# Tuning an antibody interface against a SinR family protein

The target is a SinR family protein from Bacteroidota, possibly a single domain of it. Its binding site is mostly helical and mixes charged side chains with hydrophobic patches. All structures and binding effects described here were predicted by models, and none should be taken as an experimental finding.

Target sequence: MKRAYIISYDLNSAGQNYEDVLKVIKEHDGWARLGGSAYIVISKKSAIEIRDSLMEVTDSNDQIFVGTVKAPSAWFGLGDEVSDWLKKNLD

Starting antibody Fv: VH: EVQLQQSGAELVRPGASVKLSCTTSGFTNDYLIIHWVKQRPEQGLEWIGRLLAINGKTKYDPKFQGKATITVDTSSNTAYLHLSSLTSEDTAVYYCDGRYINGVPSYWGPGTSVTVSS VL: DIVMTQSPSSLTVTTGEKVTMTCKSSQSLSLSGESVYYLTWYQQKPGQSPKLLIYWASKRHSGVPDRFTGSGSGTDFTLSISGVQAEDLAVYYCQNKYRQIYTFGAGTKLELK

The predicted pose of the binder on its target:
């Protein structure tokens, strides 16, 4: 069963993990960037599984949040491409 | 079904190097974690290290740094354990263990016996 | 940095008895956000590769009989076998995960009379 999740992270010590975090995020069935350190993903995995995959490529002092996202949702300033994606993929 | 196949037994001389292989099949995504584990005769399990298939990066137990190197050839789905400067202390069975996220599920290979003998 | 201490080193029991063995870590293994302990139990029968038995301290892997129960929190973890059977002859290892480093305990050998 696929669900939409918001992923928010803060990489405190080194930019070296940034590319690895993006690789993990982009392995999901769908994704959209919300900001510098926030994404929505569509995934069959649980929130715990998604968090744990991110923890494998981040440091112990980084922060990670993963939560389910459902309609109704609201946003501003994301641009047309992301907005169209969100309208299509969020219930 | 998920399967791990490991290379055959090795008989090697002290000071030599050996490269053990672990070929995986049946895994359904790129977030595969390959672990290597050592077990000396009649002794317990020792974690050597692991490799993340998604980025090729490794982590090792400090006591195996300089002794062990884990690599992967993604084109053949084969992970390798290279052991250098072999001594009698390296005589052991070496297991590969394939895991998904969280280390669950965990699938073990049959082991490769390495004997270091003059 | 994590030390895993298993006790006892060996046990001798008869079939049908309850067996309890422990695994103690030198530091707490919990993660914030959920009460998940990355403590895993493996079973290794003579001449065989290890097999996953219990993960997250208490979750049985698919196909593991109900007689195997994992419990514990913080630093102290327990594997119990209710009604031990002949096929349970094995060495049992705990393993922790902390900051991408994994550590095995020394094992508890289960012997049957």
């Amino acid at each position: 069963m696929k669900r939409a999740y918001i992923i928010s992270y803060d990489l405190n010590s080194a930019g070296q993990n940034y590319e690895d975090v993006l690789k993990v995020i982009k392995e999901h069935d769908g994704w959209a960037r919300l900001g510098g350190s926030a994404y929505i993903v569509i995934s069959k995995k649980s929130a715990i599984e998604i968090r744990d995959s991110l923890m494998e490529v981040t440091d112990s002092n980084d922060q990670i949040f993963v939560g389910t996202v459902k309609a109704p949702s609201a946003w501003f300033g994301l641009g047309d491409e992301v907005s169209d994606w969100l309208k299509k993929n969020l219930d | 079904e998920v399967q791990l196949q490991q290379s055959g037994a090795e008989l090697v001389r002290p000071g030599a190097s050996v490269k053990l292989s672990c070929t995986t099949s049946g895994f359904t995504n790129d977030y595969l974690i390959i672990h290597w584990v050592k077990q000396r005769p009649e002794q317990g399990l020792e974690w050597i290290g692991r490799l993340l298939a998604i980025n090729g990066k490794t982590k090792y137990d400090p006591k195996f740094q300089g002794k062990a190197t884990i690599t992967v050839d993604t084109s053949s789905n084969t992970a390798y354990l290279h052991l250098s400067s072999l001594t009698s202390e390296d005589t052991a069975v070496y297991y590969c263990d394939g895991r998904y996220i969280n280390g669950v599920p965990s699938y073990w290979g049959p082991g490769t016996s390495v004997t270091v003998s003059s | 940095d994590i030390v895993m201490t298993q006790s006892p080193s060996s046990l001798t029991v008869t079939t049908g008895e309850k067996v309890t063995m422990t695994c103690k870590s030198s530091q707490s293994l919990s993660l914030s956000g959920e009460s998940v302990y990355y403590l895993t139990w493996y079973q290794q029968k003579p001449g065989q590769s290890p097999k996953l038995l219990i993960y997250w301290a208490s979750k049985r892997h698919s196909g593991v009989p109900d007689r195997f129960t994992g419990s514990g929190s913080g630093t102290d973890f327990t594997l119990s076998i209710s009604g031990v059977q002949a096929e349970d002859l094995a060495v049992y290892y705990c393993q922790n995960k902390y900051r991408q480093i994994y550590t095995f305990g020394a094992g508890t050998k289960l012997e049957l009379k």

Antibody residues are marked HC (heavy chain) or LC (light chain) and numbered sequentially along each chain. Unmarked residues belong to the target.

At the start, HC Arg50 and LC Lys97 formed salt bridges with Glu56, HC Asn55 hydrogen-bonded to Asp20, and LC Tyr38 hydrogen-bonded to Arg51 and Asp52. Each step was compared with the baseline, the best design so far.

## Step 1: HC 31 and 102

Leucine went in place of HC Tyr31 and threonine in place of HC Asn102. In silico, affinity improved over the starting design.

In CDR-H1, the tyrosine had only grazed Val24, whereas leucine packed against Val24 and Glu27. In CDR-H3, threonine exchanged a faint Glu49 contact for packing on Lys45 and Ser53. Closer fit plausibly outweighed LC Glu34's lost contact with Ile48. Both mutations were carried forward.

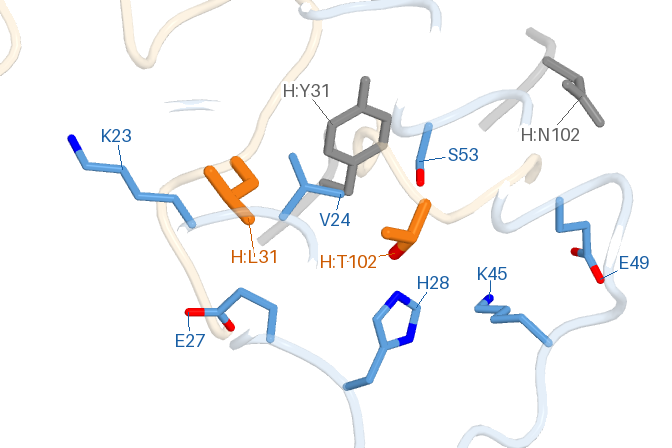
Leucine at HC 31 and threonine at HC 102 near Val24, Glu27, Lys45 and Ser53, with old side chains gray, new ones orange and target residues blue. In every panel, a dashed line is a polar contact in that particular model; the text follows the consensus of the predictions, so the two can differ.

## Step 2: HC 33 and LC 102

With histidine in place of HC Ile33 and asparagine in place of LC Tyr102, predicted engagement likely remained steady.

Packing on Glu56 from HC 33 dwindled, the light touch from LC 102 disappeared, and LC Lys97 lost its salt bridge. These losses did not explain the even result. The baseline stayed.

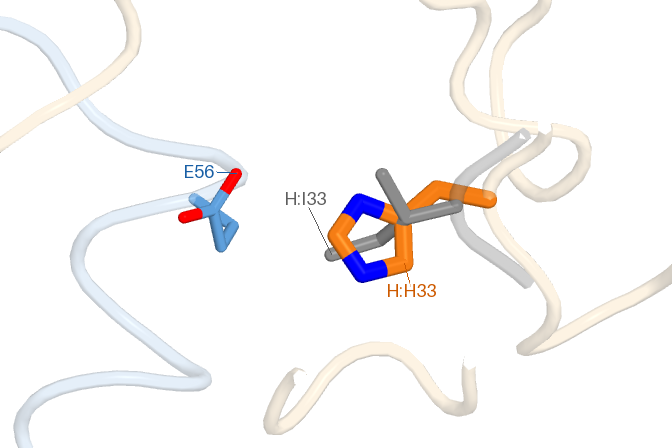
Histidine at HC 33 beside Glu56.

## Step 3: HC 101 and LC 100

With lysine in place of HC Ile101 and tyrosine in place of LC Gln100, the antibody was expected to bind far less tightly.

The isoleucine had packed on Ser53 and Glu56, while the CDR-L3 glutamine had hydrogen-bonded to the Met55 backbone. The variant could not be placed reliably. Charge at a packing position or an oversized ring could have been responsible.

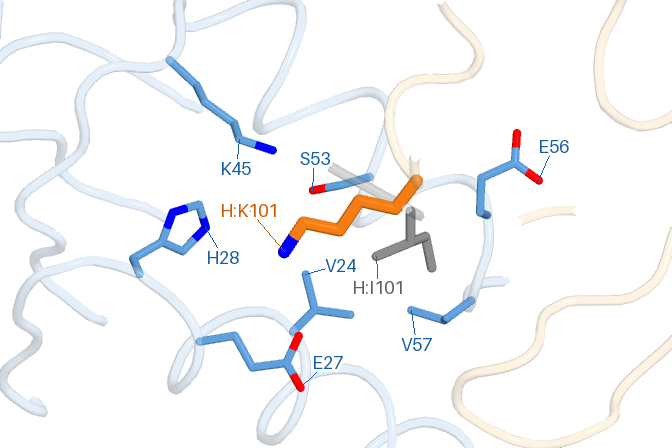
Lysine at HC 101 near Ser53 and Glu56.

## Step 4: LC 31 and 34

For valine in place of LC Leu31 and asparagine in place of LC Glu34, predicted affinity was compromised.

Both CDR-L1 residues had brushed Arg51, and the leucine also Met55. No dependable pose emerged, but removing a negative charge near an arginine may have cost some attraction.

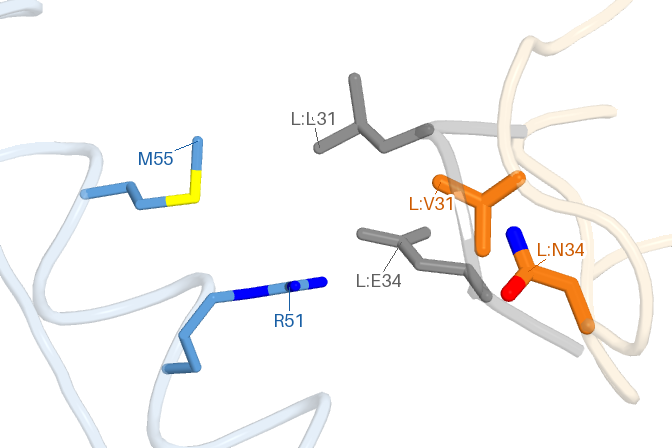
Valine at LC 31 and asparagine at LC 34, overlaid on the baseline pose near Arg51 and Met55.

## Step 5: HC 29 and LC 100

Isoleucine in place of HC Asn29, with asparagine in place of LC Gln100, seemed in the model to strongly disfavor complex formation.

The binding pose became uncertain. HC Asn29 had scarcely met Glu27, making LC Gln100 the likelier loss: asparagine keeps the amide but may be too short to reach the Met55 backbone.

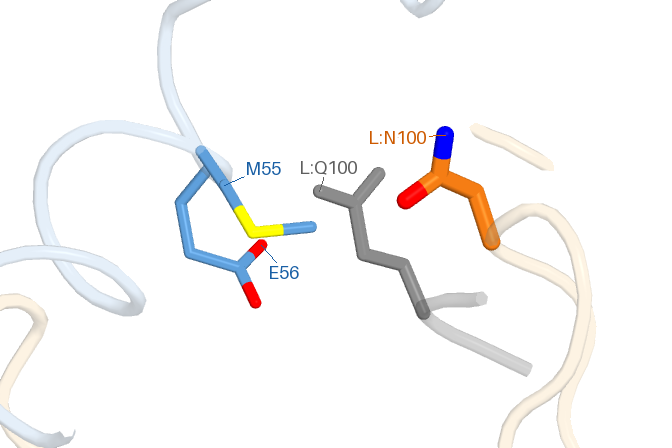
Asparagine at LC 100 near Met55 and Glu56.

## Step 6: HC 33 and 103

Histidine went in place of HC Ile33 and serine in place of HC Gly103. Computed affinity declined, and the pose was unreliable.

The isoleucine had packed on Glu56, while the glycine had no lasting contact. Since this histidine was tolerated in step 2, serine may have constrained CDR-H3, alone or in combination with it.

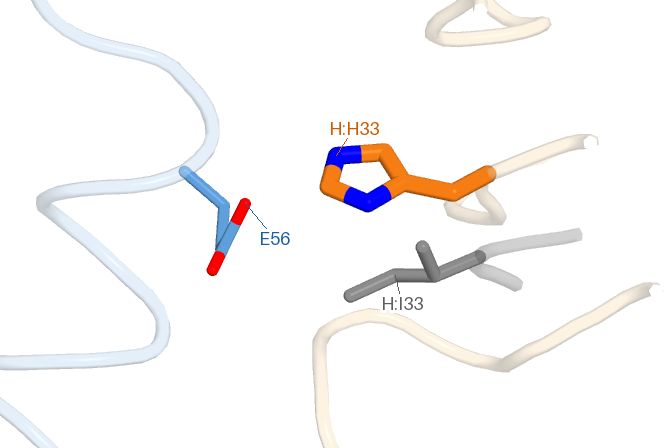
Histidine at HC 33 next to Glu56.

## Step 7: HC 29 and 102

With arginine in place of HC Asn29 and leucine in place of HC Thr102, modelled engagement likely held steady.

The arginine found no stable partner. Leucine kept the Ser53 packing, reached Glu27 and His28, and hydrogen-bonded through its backbone to Lys45, while HC Tyr100 bonded to Glu27. The added contacts brought no evident advantage, and the baseline stayed.

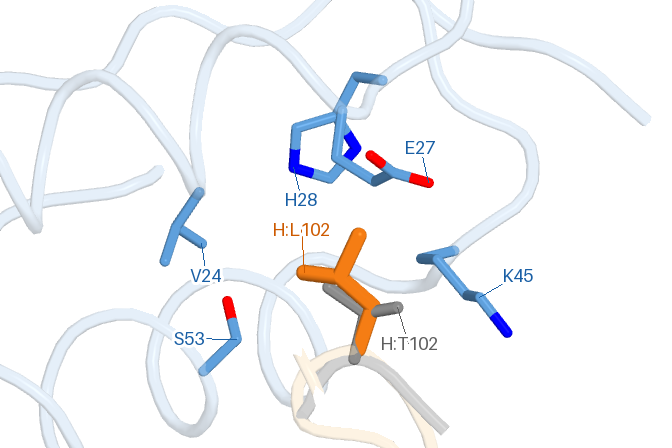
Leucine at HC 102 among Glu27, His28, Lys45 and Ser53.

## Step 8: HC 101 and 102

With alanine in place of HC Ile101 and leucine in place of HC Thr102, binding was expected to be much weaker.

No trustworthy pose was found. That leucine had just been tolerated, so suspicion fell on alanine, whose lone methyl group probably could not replace isoleucine's packing on Ser53 and Glu56.

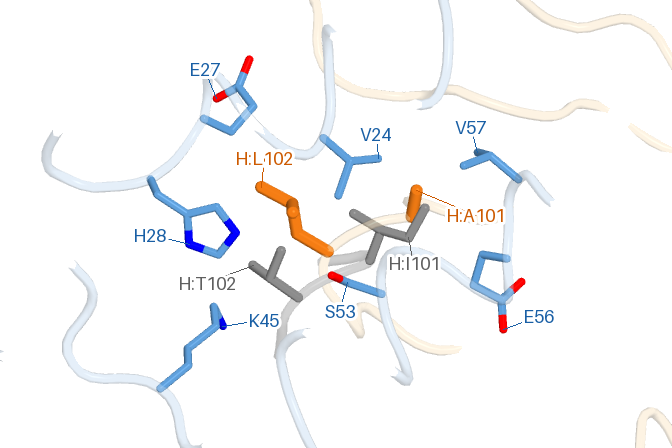
Alanine at HC 101 and leucine at HC 102 near Lys45, Ser53 and Glu56.

## Step 9: HC 102 and LC 31

For isoleucine in place of HC Thr102 and tyrosine in place of LC Leu31, predicted affinity was severely compromised.

The threonine had rested on Lys45 and Ser53, and the leucine lay close to Arg51 and Met55. Either larger replacement might have crowded the interface, but without a credible pose the cause remained open.

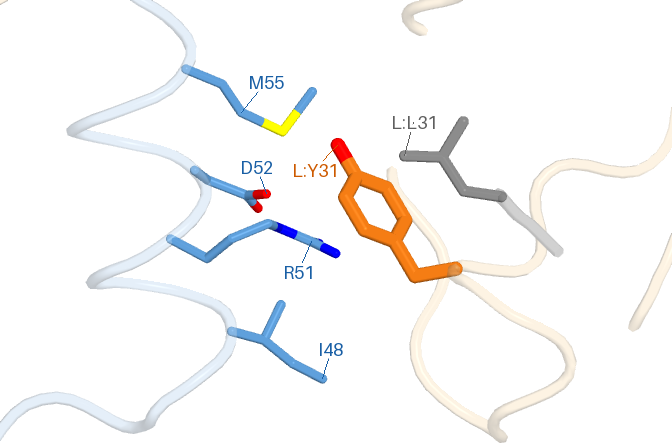
Tyrosine at LC 31, overlaid on the baseline pose near Arg51 and Met55.

## Step 10: HC 29 and 100

Serine in place of both HC Asn29 and HC Tyr100 seemed to leave predicted complex formation unaffected.

HC Ser29 turned a marginal Glu27 contact into a hydrogen bond. Neither residue at HC 100 held the target, suggesting that the ring contributed little. The baseline was retained.

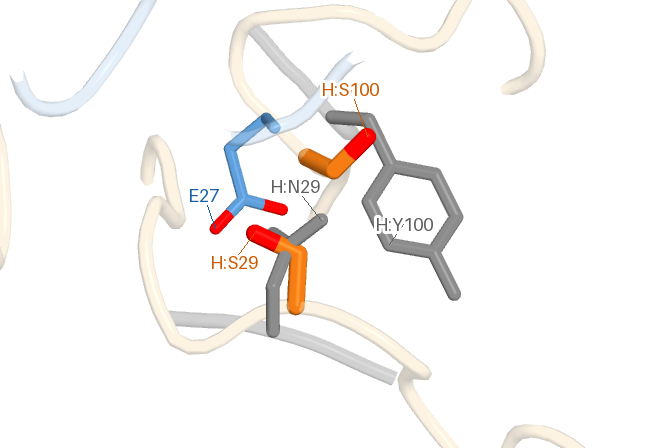
Serines at HC 29 and HC 100 near Glu27.

## Step 11: HC 100 and LC 101

Arginine went in place of HC Tyr100 and proline in place of LC Ile101. In silico, affinity improved greatly.

The arginine's long, positive side chain formed a salt bridge with Glu27, where tyrosine had made no steady contact. HC Arg99 took over the Glu56 salt bridge from HC Arg50, HC Leu52 loosened from Glu56, and HC Ile101 shifted from Ser53 to Val24.

The new charge pairing was the likeliest explanation, although proline, which lacked target contact like its predecessor, may have helped shape CDR-L3. Both mutations entered the baseline.

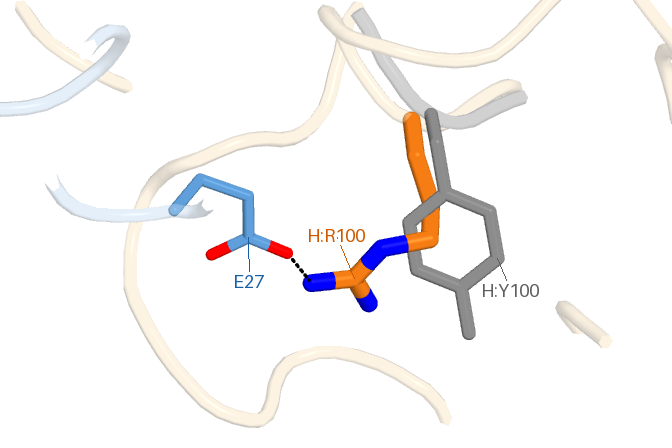
Arginine at HC 100 beside Glu27.

## Step 12: HC 52 and 100

With phenylalanine in place of HC Leu52 and leucine in place of HC Arg100, predicted engagement likely faded sharply.

The pose became doubtful. Leucine cannot form the Glu27 salt bridge, and a ring at HC 52 in CDR-H2, previously just skimming Glu56 and Val57, may have added crowding.

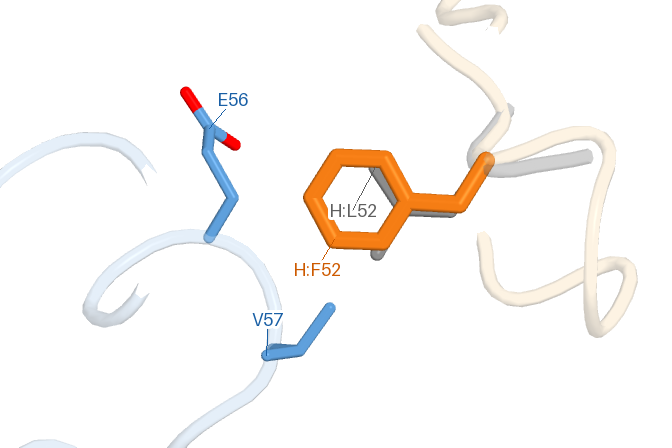
Phenylalanine at HC 52, overlaid on the baseline pose near Glu56 and Val57.

## Step 13: HC 55 and 102

With aspartate in place of HC Asn55 and isoleucine in place of HC Thr102, the antibody was expected to bind far less tightly.

The complex could not be modelled with confidence. Aspartate would put a negative charge where asparagine had hydrogen-bonded to Asp20, inviting repulsion. Isoleucine, replacing threonine against Glu27 and Ser53, also appeared in step 9 and could have shared the blame.

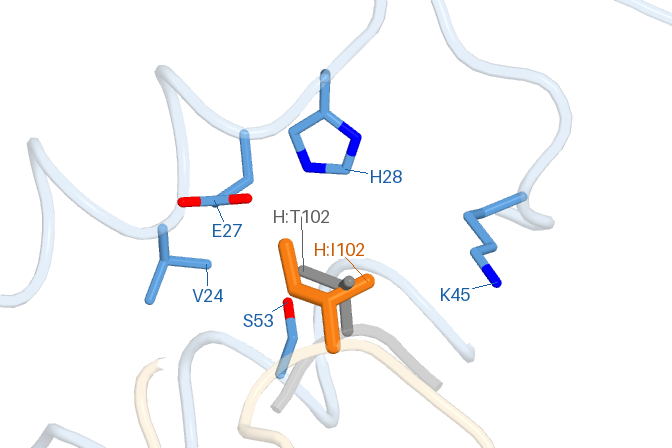
Isoleucine at HC 102 near Glu27, Lys45 and Ser53.

## Step 14: HC 102 and LC 56

For glutamine in place of HC Thr102 and phenylalanine in place of LC Trp56, computed affinity was compromised.

Glutamine kept the backbone bond to Lys45 and hydrogen-bonded to His28, Ser53 and the Val24 backbone. In CDR-L2, the smaller ring retained Glu49 but lost Ile48. The added bonds may not have repaid the cost of taking polar groups out of water and losing that packing.

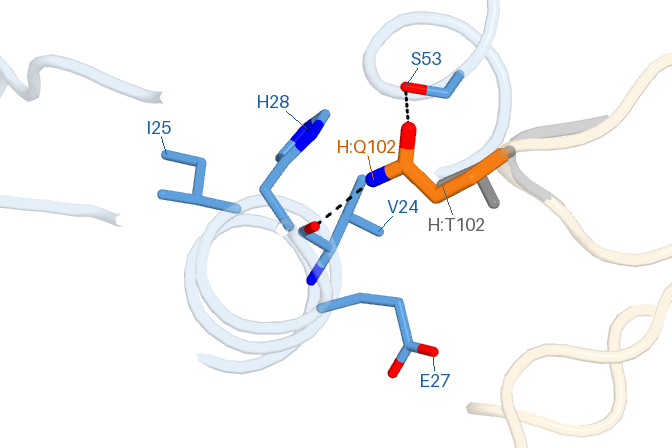
Glutamine at HC 102 among Val24, His28 and Ser53.

## Step 15: LC 32 and 59

Asparagine in place of LC Ser32, with threonine in place of LC Lys59, seemed in the model to favor complex formation.

Neither original residue had a steady contact, and of the replacements only asparagine brushed the target, at Arg51. The benefit was probably indirect: LC Leu31 settled on Met55, LC Glu34 replaced LC Trp56 against Ile48, and HC Lys57 hydrogen-bonded to Asn17. Both mutations joined the baseline.

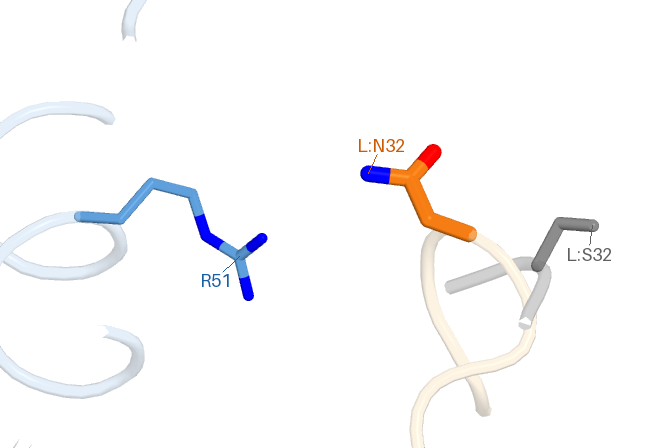
Asparagine at LC 32 near Arg51.

## Step 16: HC 31 and 54

Tyrosine went in place of HC Leu31 and valine in place of HC Ile54. In silico, affinity declined.

Tyrosine added Lys23 to the Glu27 packing, and HC Thr102 regained Ser53. Valine held Lys23 and added a backbone hydrogen bond to it, but no longer packed on Asp20. Its shorter reach may have been the cost.

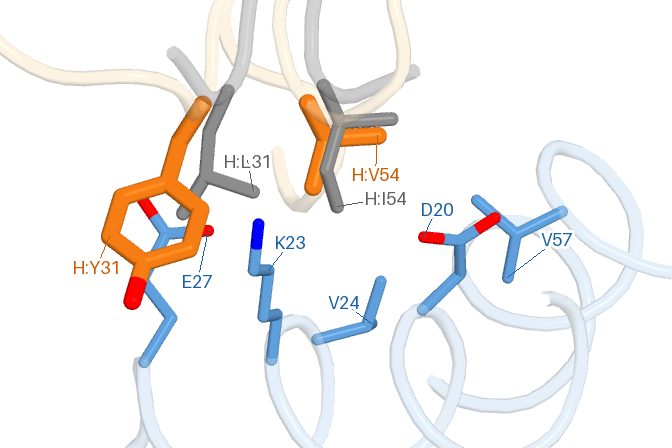
Tyrosine at HC 31 and valine at HC 54 near Asp20, Lys23 and Glu27.

## Step 17: HC 30 and 31

With threonine in place of HC Asp30 and tyrosine in place of HC Leu31, predicted engagement likely stayed level.

The aspartate's salt bridge to Lys23 vanished, HC Ile54 left Asp20 and HC Ile101 left Val24. Tyrosine's added packing on Lys23, and that of HC Thr102 on Ser53, perhaps compensated. Losing Asp20 packing therefore did not fully explain step 16. The baseline stayed.

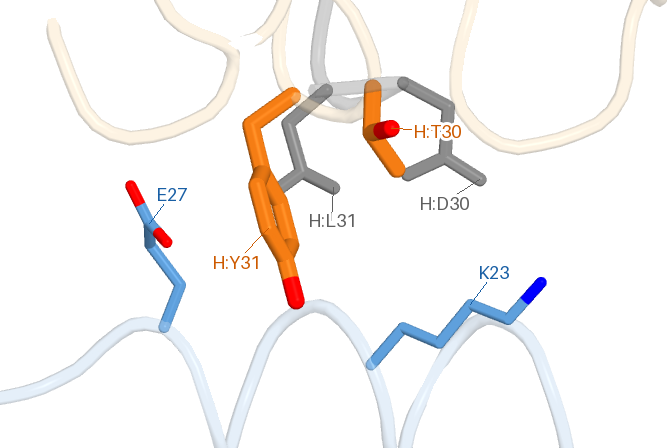
Threonine at HC 30 and tyrosine at HC 31 near Lys23 and Glu27.

## Step 18: HC 101 and LC 38

With asparagine in place of HC Ile101 and glycine in place of LC Tyr38, binding was expected to be far weaker.

No convincing pose remained. Polar asparagine probably suited Val24 poorly, and glycine removed the side chain that had hydrogen-bonded to Arg51 and Asp52. Either loss might have sufficed.

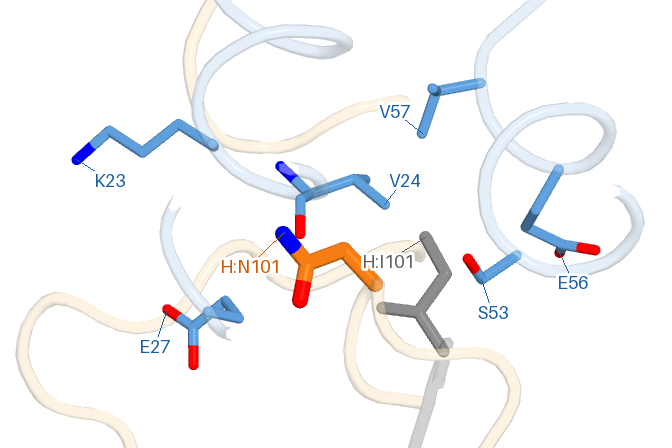
Asparagine at HC 101 near Val24 and Glu56.

## The resulting design

The best design combined the mutations from steps 1, 11 and 15. It was predicted to bind far better than the start, with moderate confidence in its interface.

Final Fv: VH: EVQLQQSGAELVRPGASVKLSCTTSGFTNDLLIIHWVKQRPEQGLEWIGRLLAINGKTKYDPKFQGKATITVDTSSNTAYLHLSSLTSEDTAVYYCDGRRITGVPSYWGPGTSVTVSS VL: DIVMTQSPSSLTVTTGEKVTMTCKSSQSLSLNGESVYYLTWYQQKPGQSPKLLIYWASTRHSGVPDRFTGSGSGTDFTLSISGVQAEDLAVYYCQNKYRQPYTFGAGTKLELK

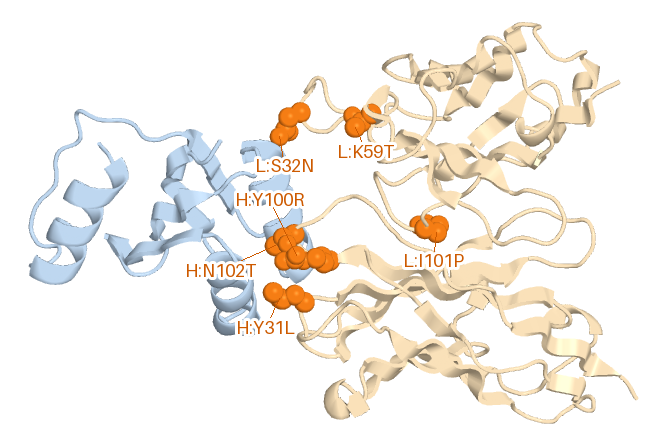
The final complex, with the target pale blue, the antibody pale orange and side chains differing from the start shown as orange spheres.

## What this target wants

The predictions favored complementary charges: arginine at HC 100 for Glu27, arginine at HC 99 for Glu56, and glutamate at LC 34 for Arg51. The pairing of HC Asp30 with Lys23 appeared more replaceable.

They also favored aliphatic packing, with HC Ile101 against Val24 and Glu56, HC Ile54 against Asp20 and Lys23, and LC Leu31 against Met55. Uncharged hydrogen-bonding side chains suited LC 38 (tyrosine), LC 100 (glutamine) and HC 55 (asparagine), while HC 102 accepted threonine or leucine.

Because mutations came in pairs, individual contributions remained inferences. With that caveat, the predictions favored avoiding small, polar or charged residues at HC 101, isoleucine at HC 102, negative charge facing Asp20, and changes of size at LC 31, 38 and 100. Extra contacts alone were a poor guide to predicted affinity.